Designing a nanobody against YjcQ

A glutamate stands among the hydrophobic residues of a helix in YjcQ, our target protein from Clostridium, and the starting nanobody lays its CDR2 loop against it. All structures and effects on binding here are computed by a predictive model, and none is measured.

Target sequence: MGVSLLPLENDLLRLKILWELYQSLFNVCYYGEIQTQRYKIESDNISNVLAALYYLDNKGYINVRNTKEKDVLIIYIRSRGIDEIEDRWKRGNMLLFGSAYNNILVREVNNENSKD

Starting binder: QVQLVESGGGLVQAGGSLRLSCAVSGRTSDISRMGWFRQAPGKEREFVAGIGWILGTSYVADSAKGRFTISRDNAKNSVYLQMDSLKPEDTALYYCAALGLGVPGNVRDPKDYSYWGQGTQVTVSS

Modelled complex:
């Protein structure tokens, strides 16, 4: 498989990242600690994850800062990112995007699992 | 759907270590977060640790901070709970669980998780 994702897959990856950071707001005891949370990016798809992170950062949805450790970033969601996730959830767009993404991946997995 | 299979439980002496594994299969694209929960006899199921599916954002319950580490192996679609400095009060049935994409709620609340494994027993003796 190539390194590049299709445009729909890129949008879904960005949404998944934003959702994950949004959910982290409800798991910290002190909001200020979110702004110093460190993430070691370990993915078979690391270049696409990094591209999505910098895209979201350029849009002002998140903040991404490098650290001294390779592949370790400080990442936190900003109010524009929170608004985007909540707007999409309210309109059901989160489920719609998830369904489109699931249809692509489910078809590939089911084809491999159900081969005779 | 998503299938979760835990392994790695067993009997260990206090101060010892165990590593629990959760193999994830099926429609993994639906997952936003994985969690480890535990249930001791006569108690309610409680959160132990959680990890985000894409970034690996991890959180550990206060009772396990400094002793337990959750991690994910990208290549194997597996989630691990490294349990160090084990205490008798850690004795419980440990469950792996998955939280679906776009499901709002408290990531520490077992009622919000859609998929569950069968559980693996951890017993810590004095």
């Amino acid at each position: 498989m190539g390194v590049s994702l299709l445009p729909l897959e890129n949008d879904l990856l960005r949404l998944k990242i934003l959702w994950e950071l949004y959910q982290s707001l409800f798991n910290v005891c002190y909001y200020g600690e979110i702004q110093t949370q460190r993430y070691k990016i370990e993915s078979d798809n690391i270049s696409n994850v990094l591209a999505a992170l910098y895209y979201l950062d350029n849009k002002g949805y998140i903040n991404v800062r490098n650290t001294k450790e390779k592949d370790v970033l400080i990442i936190y969601i900003r109010s524009r990112g929170i608004d985007e996730i909540e707007d999409r959830w309210k309109r059901g767009n989160m489920l719609l995007f998830g369904s489109a993404y699931n249809n692509i991946l489910v078809r590939e997995v089911n084809n491999e699992n159900s081969k005779d | 759907q998503v299938q979760l299979v835990e392994s790695g439980g067993g009997l260990v002496q206090a101060g010892g270590s165990l590593r629990l594994s959760c193999a994830v299969s099926g429609r993994t694209s639906d997952i936003s977060r994985m969690g480890w929960f535990r249930q001791a006899p006569g108690k309610e199921r409680e959160f132990v640790a959680g990890i985000g599916w894409i970034l690996g954002t991890s959180y550990v319950a206060d009772s396990a901070k400094g002793r337990f580490t959750i991690s994910r192996d990208n290549a194997k679609n597996s989630v691990y709970l490294q349990m160090d400095s084990l205490k008798p009060e850690d004795t419980a049935l440990y469950y792996c669980a998955a939280l679906g994409l776009g499901v709002p709620g408290n990531v520490r609340d077992p009622k919000d998780y859609s998929y569950w494994g069968q559980g693996t027993q951890v017993t810590v003796s004095s």

Numbering runs sequentially along each chain, without an antibody scheme. The glutamate is target E20. Every change is made in the binder, and each variant is built on and compared with the running best.

1. Are S29L and S32N, in CDR1, positive, negative or null for affinity? Positive, the prediction says. Leucine keeps the backbone hydrogen bond to target K16 and the packing on Y101, but loses serine's bond to N102. Binder N32 packs on K16, where serine only grazed W19 and Q23. Covering the lysine's long carbon chain may help. Both changes carry forward.

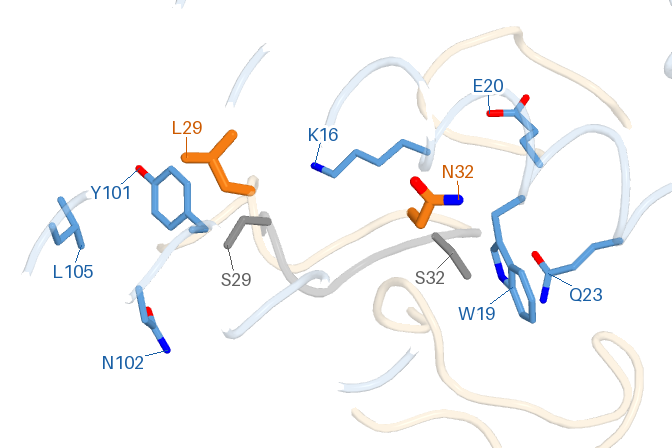
S29L and S32N near target K16, W19 and Y101, with old side chains gray, new ones orange and target residues blue. Throughout, dashed lines are the polar contacts of just the one model drawn; a bond that most other predictions lack is treated as absent in the text.

2. Could L55E and G56R, in CDR2, give a tighter hold? No, the predicted hold is far looser, with no reliable pose. Binder L55 packed on target I17, E20, L21 and Y39, and both positions made backbone bonds to E20. A new carboxylate probably suits neither that greasy patch nor the neighboring acid.

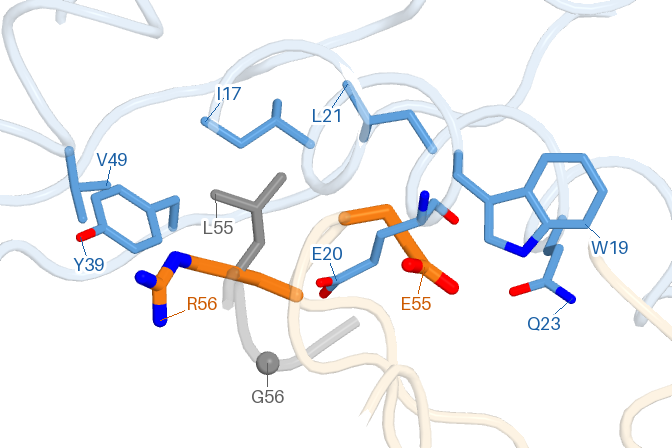
L55E and G56R, overlaid on the earlier pose, near target I17, E20, L21 and Y39.

3. Where do I54V in CDR2 and G102E in CDR3 belong: stronger binder, weaker binder or no change? No real change is predicted. Valine keeps isoleucine's packing on target L13, K16, I17 and V49, so the extra carbon seems dispensable. Binder E102 reaches target Y101, where glycine brushed W19 and M94. Neither change is kept.

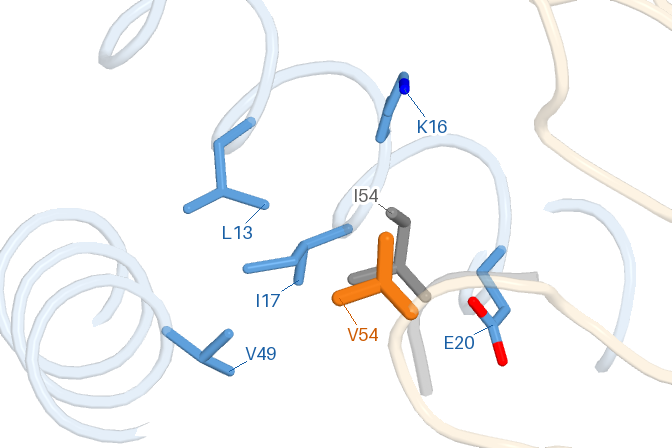
I54V beside target L13, K16, I17, E20 and V49.

4. How would you rate L55F with L99F, in CDR3, for affinity? Negative, by prediction. F55 adds target I41, L53 and I75 to leucine's contacts, while F99, like its predecessor, hardly reaches Q23. But binder I54 leaves target L13 and I17, and G56 loses its bond to E20. The ring may fill its pocket at its neighbors' expense.

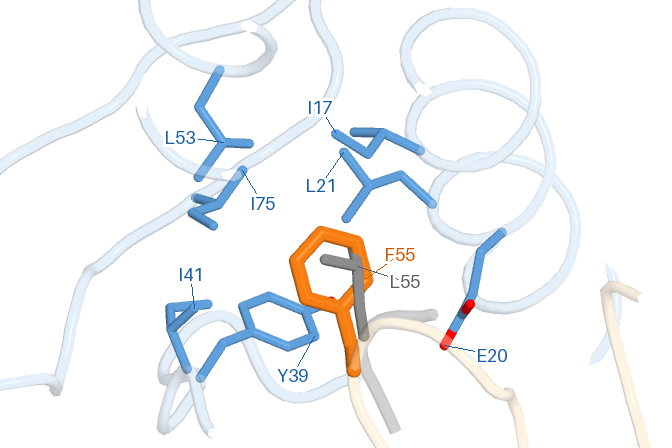
L55F among target I17, L21, Y39, I41, L53 and I75.

5. Might I54T, L55F, L101R and G102A tighten the grip? No, it is predicted to be far looser, and the model finds no convincing arrangement. Binder I54 packed around target L13 and I17, and binder L101 lay on K16 and W19. Threonine brings polarity to a greasy surface and arginine brings positive charge near a lysine, but four changes share the blame.

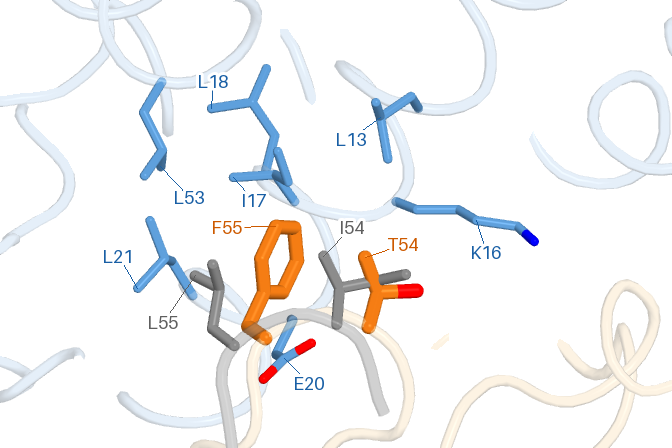
L55F and I54T, overlaid on the earlier pose, near target L13, I17, E20 and L21.

6. Do I54V and T57S make a stronger binder, a weaker one or neither? A stronger one is predicted. V54 loses target V49 but keeps its other partners. S57 retains threonine's backbone and side-chain bonds to E20 and packs on Y39 instead of E20 and Q37, while binder Y59 gains a bond to S24. Dropping a methyl group may let the loop settle. Both changes join the running best.

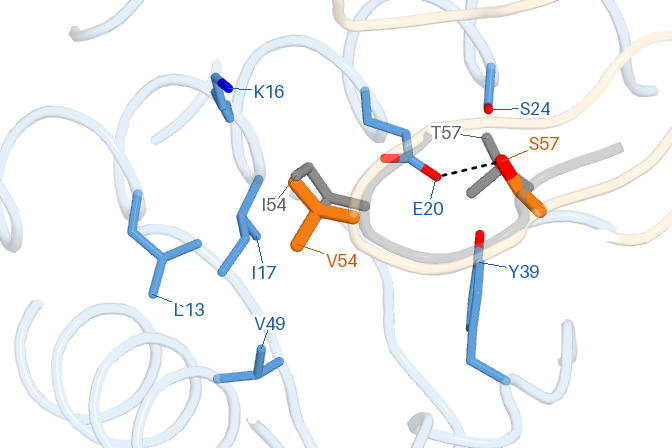
I54V and T57S near target I17, E20, S24 and Y39.

7. Is L55Y with V103F positive, negative or null? Strongly negative in the prediction, leaving no trustworthy pose. Tyrosine would bring bulk and a hydroxyl to leucine's place against target I17 and L21. Binder V103 only skimmed W19 and Q23, and may lack room for a ring.

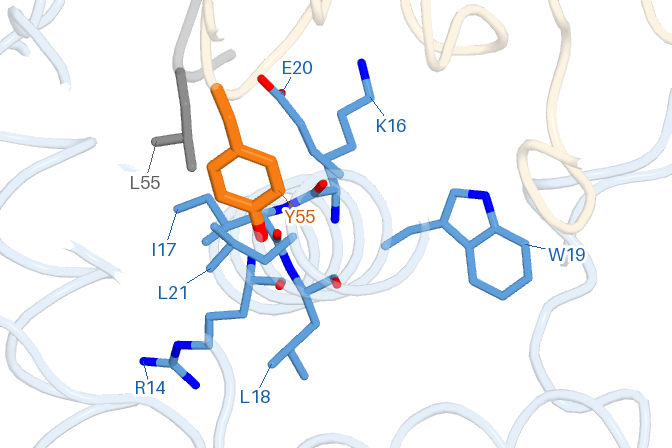
L55Y, overlaid on the earlier pose, near target I17, E20 and L21.

8. Could L29W, V54R, L101Q and P104L hold the target more tightly? No, the modelled hold is far looser and the placement uncertain. Binder V54 packed on target L13, K16 and I17, L101 on K16, W19 and F97, and P104 on W89. Putting charged or polar groups into the first two patches is a plausible cause.

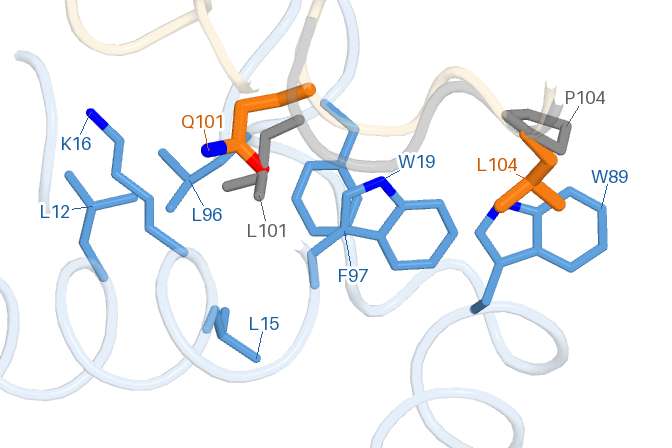
P104L and L101Q, overlaid on the earlier pose, near target K16, W19, W89 and F97.

9. Which bin takes L29V and N106D: stronger, weaker or unchanged? Essentially unchanged, as computed. Binder V29 keeps the bond to target K16, which needs only backbone, and D106 just brushes N27 where asparagine had no lasting partner. The running best stays.

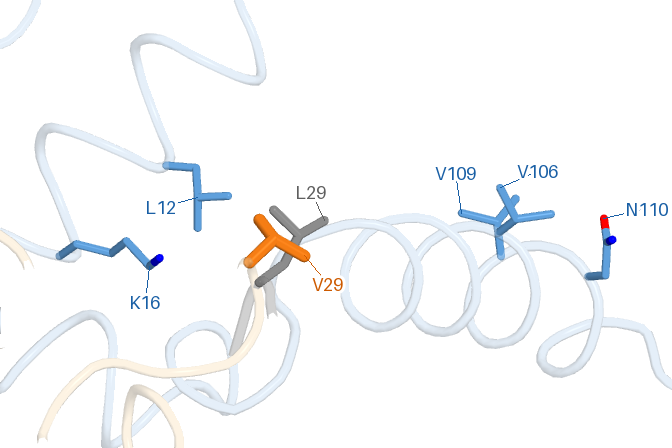
L29V near target L12 and K16.

10. What rating do D30G, N32V, V103S and G105V earn? Null, most likely, on the predicted affinity. G30 sheds a faint contact, V32 moves from target K16 to W19, and the S103 backbone bonds to W19. V105 packs on Y22 and F26 and bonds to N27. However, binder G102 and P104 lose target W89, so gains and losses may cancel. Nothing is kept.

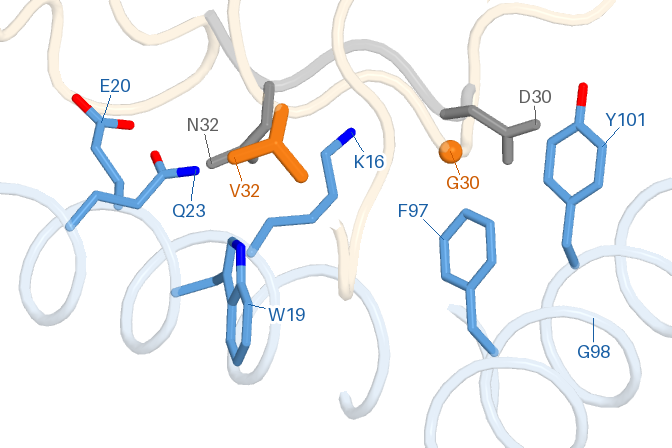
N32V and D30G near target K16, W19 and G98.

11. Would N32R and N106L tighten the hold? No, a far looser hold is predicted, in a shifted pose. R32 trades target K16 for W19, and L106 finds target Y30. Binder L101 loses W19 and G102 its bond to W89, so the long arginine may be displacing CDR3.

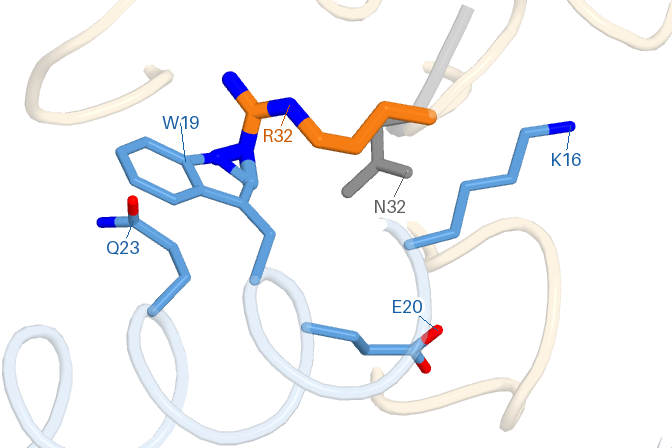
N32R near target K16, W19, E20 and Q23.

12. Stronger, weaker or no change for D30W, R33K, G56D and G105D? Much weaker, the model predicts, and the binder moves. W30 gains packing on target L12, A100 and Y101, and K33 and D105 bond to Q23. Yet D56 packs on Y39 in place of glycine's bond to E20, and binder V54 loses its E20 bond too. Repulsion between the two acids could contribute.

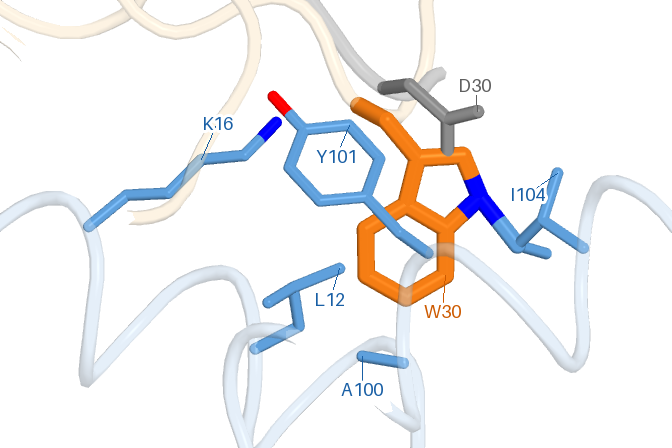
D30W near target L12, A100 and Y101, with the old binder overlaid on the new pose.

13. Do T28L, D30E, L55P and R108K count as positive, negative or null? Heavily negative by prediction, with no dependable pose. Three of the replaced residues had only glancing contacts, which points toward L55P. Proline lacks both leucine's reach and the backbone NH to offer target E20.

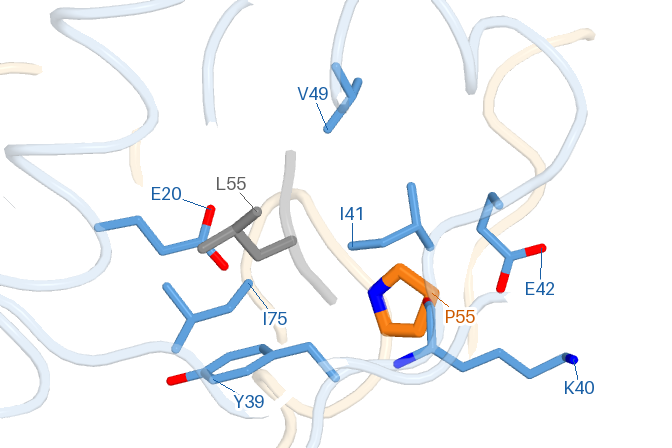
L55P, overlaid on the earlier pose, near target E20, Y39 and I41.

14. Can S58T, L99Q, P104G and G105V give a tighter hold? Yes, a tighter one is predicted. Position 58 still has no steady partner. The Q99 side chain and G104 backbone bond to target Q23, which L99 only grazed. V105 packs on W19, Y22, F26 and proline's former partner W89, and its backbone bonds to N27. Valine reached fewer of these rings in variant 10, so removing proline may make room. All four changes carry forward.

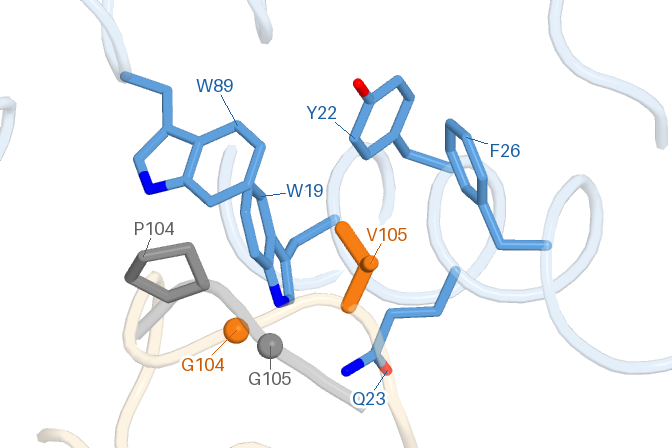
G105V and P104G near target W19, Y22, Q23, F26 and W89, with the old binder overlaid on the new pose.

15. How do R33N, L55F, G100Y and G104V sort: stronger, weaker or the same? Far weaker, as modelled. N33 loses arginine's bond to target Q23, Y100 makes only light contact, and V104 adds packing on W89. F55 again reaches I41, L53 and I75, while binder V54 loses L13 and V49 and S57 its backbone bond to E20. As in variant 4, the ring may be unsettling CDR2.

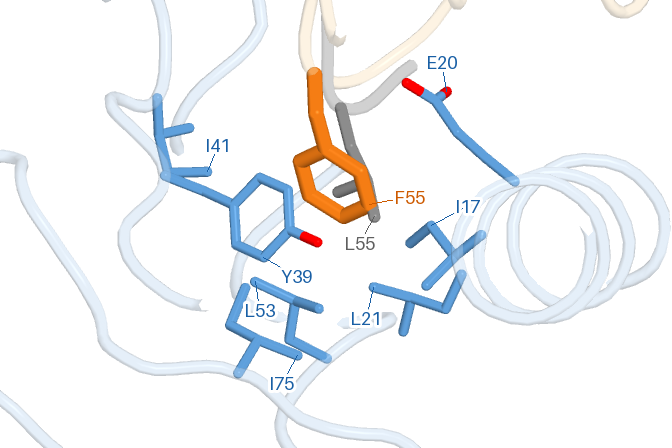
L55F beside target E20, Y39, I41, L53 and I75.

The best design overall is variant 14, predicted to bind far better than the start, with a confidently modelled interface. It carries S29L, S32N, I54V, T57S, S58T, L99Q, P104G and G105V.

Final binder: QVQLVESGGGLVQAGGSLRLSCAVSGRTLDINRMGWFRQAPGKEREFVAGIGWVLGSTYVADSAKGRFTISRDNAKNSVYLQMDSLKPEDTALYYCAAQGLGVGVNVRDPKDYSYWGQGTQVTVSS

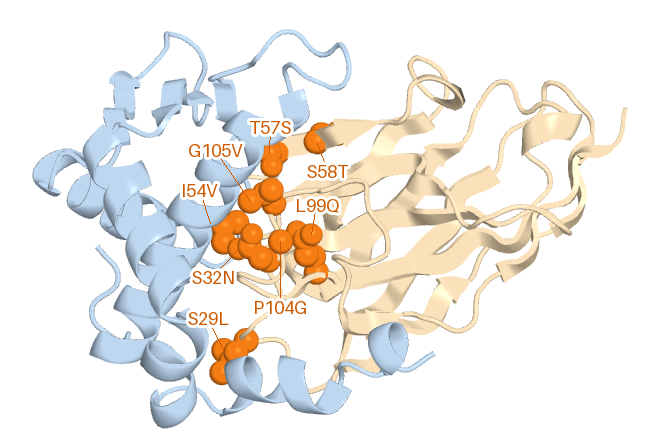
The final complex, with the target pale blue, the binder pale orange and side chains that differ from the start as orange spheres.

So what does this target want? The predictions favor a CDR2 that surrounds target E20 with backbone bonds from binder positions 54 to 57, helped by a small hydroxyl side chain at 57. They favor valine or isoleucine at 54, leucine at 55 and glycine at 56. In CDR3 they favor leucine at 101 against target W19, and glycine at 104 beside a valine at 105 that fits among the target's aromatic rings. Polar side chains at binder 33 and 99 suit target Q23, and leucine or valine serves at 29.

The predictions argue against charge at binder 54 to 56, aromatic rings or proline at 55, and arginine at 32, although these were only tried alongside other changes. Extra contacts appear to be a poor bargain when they cost the backbone bonds to target E20.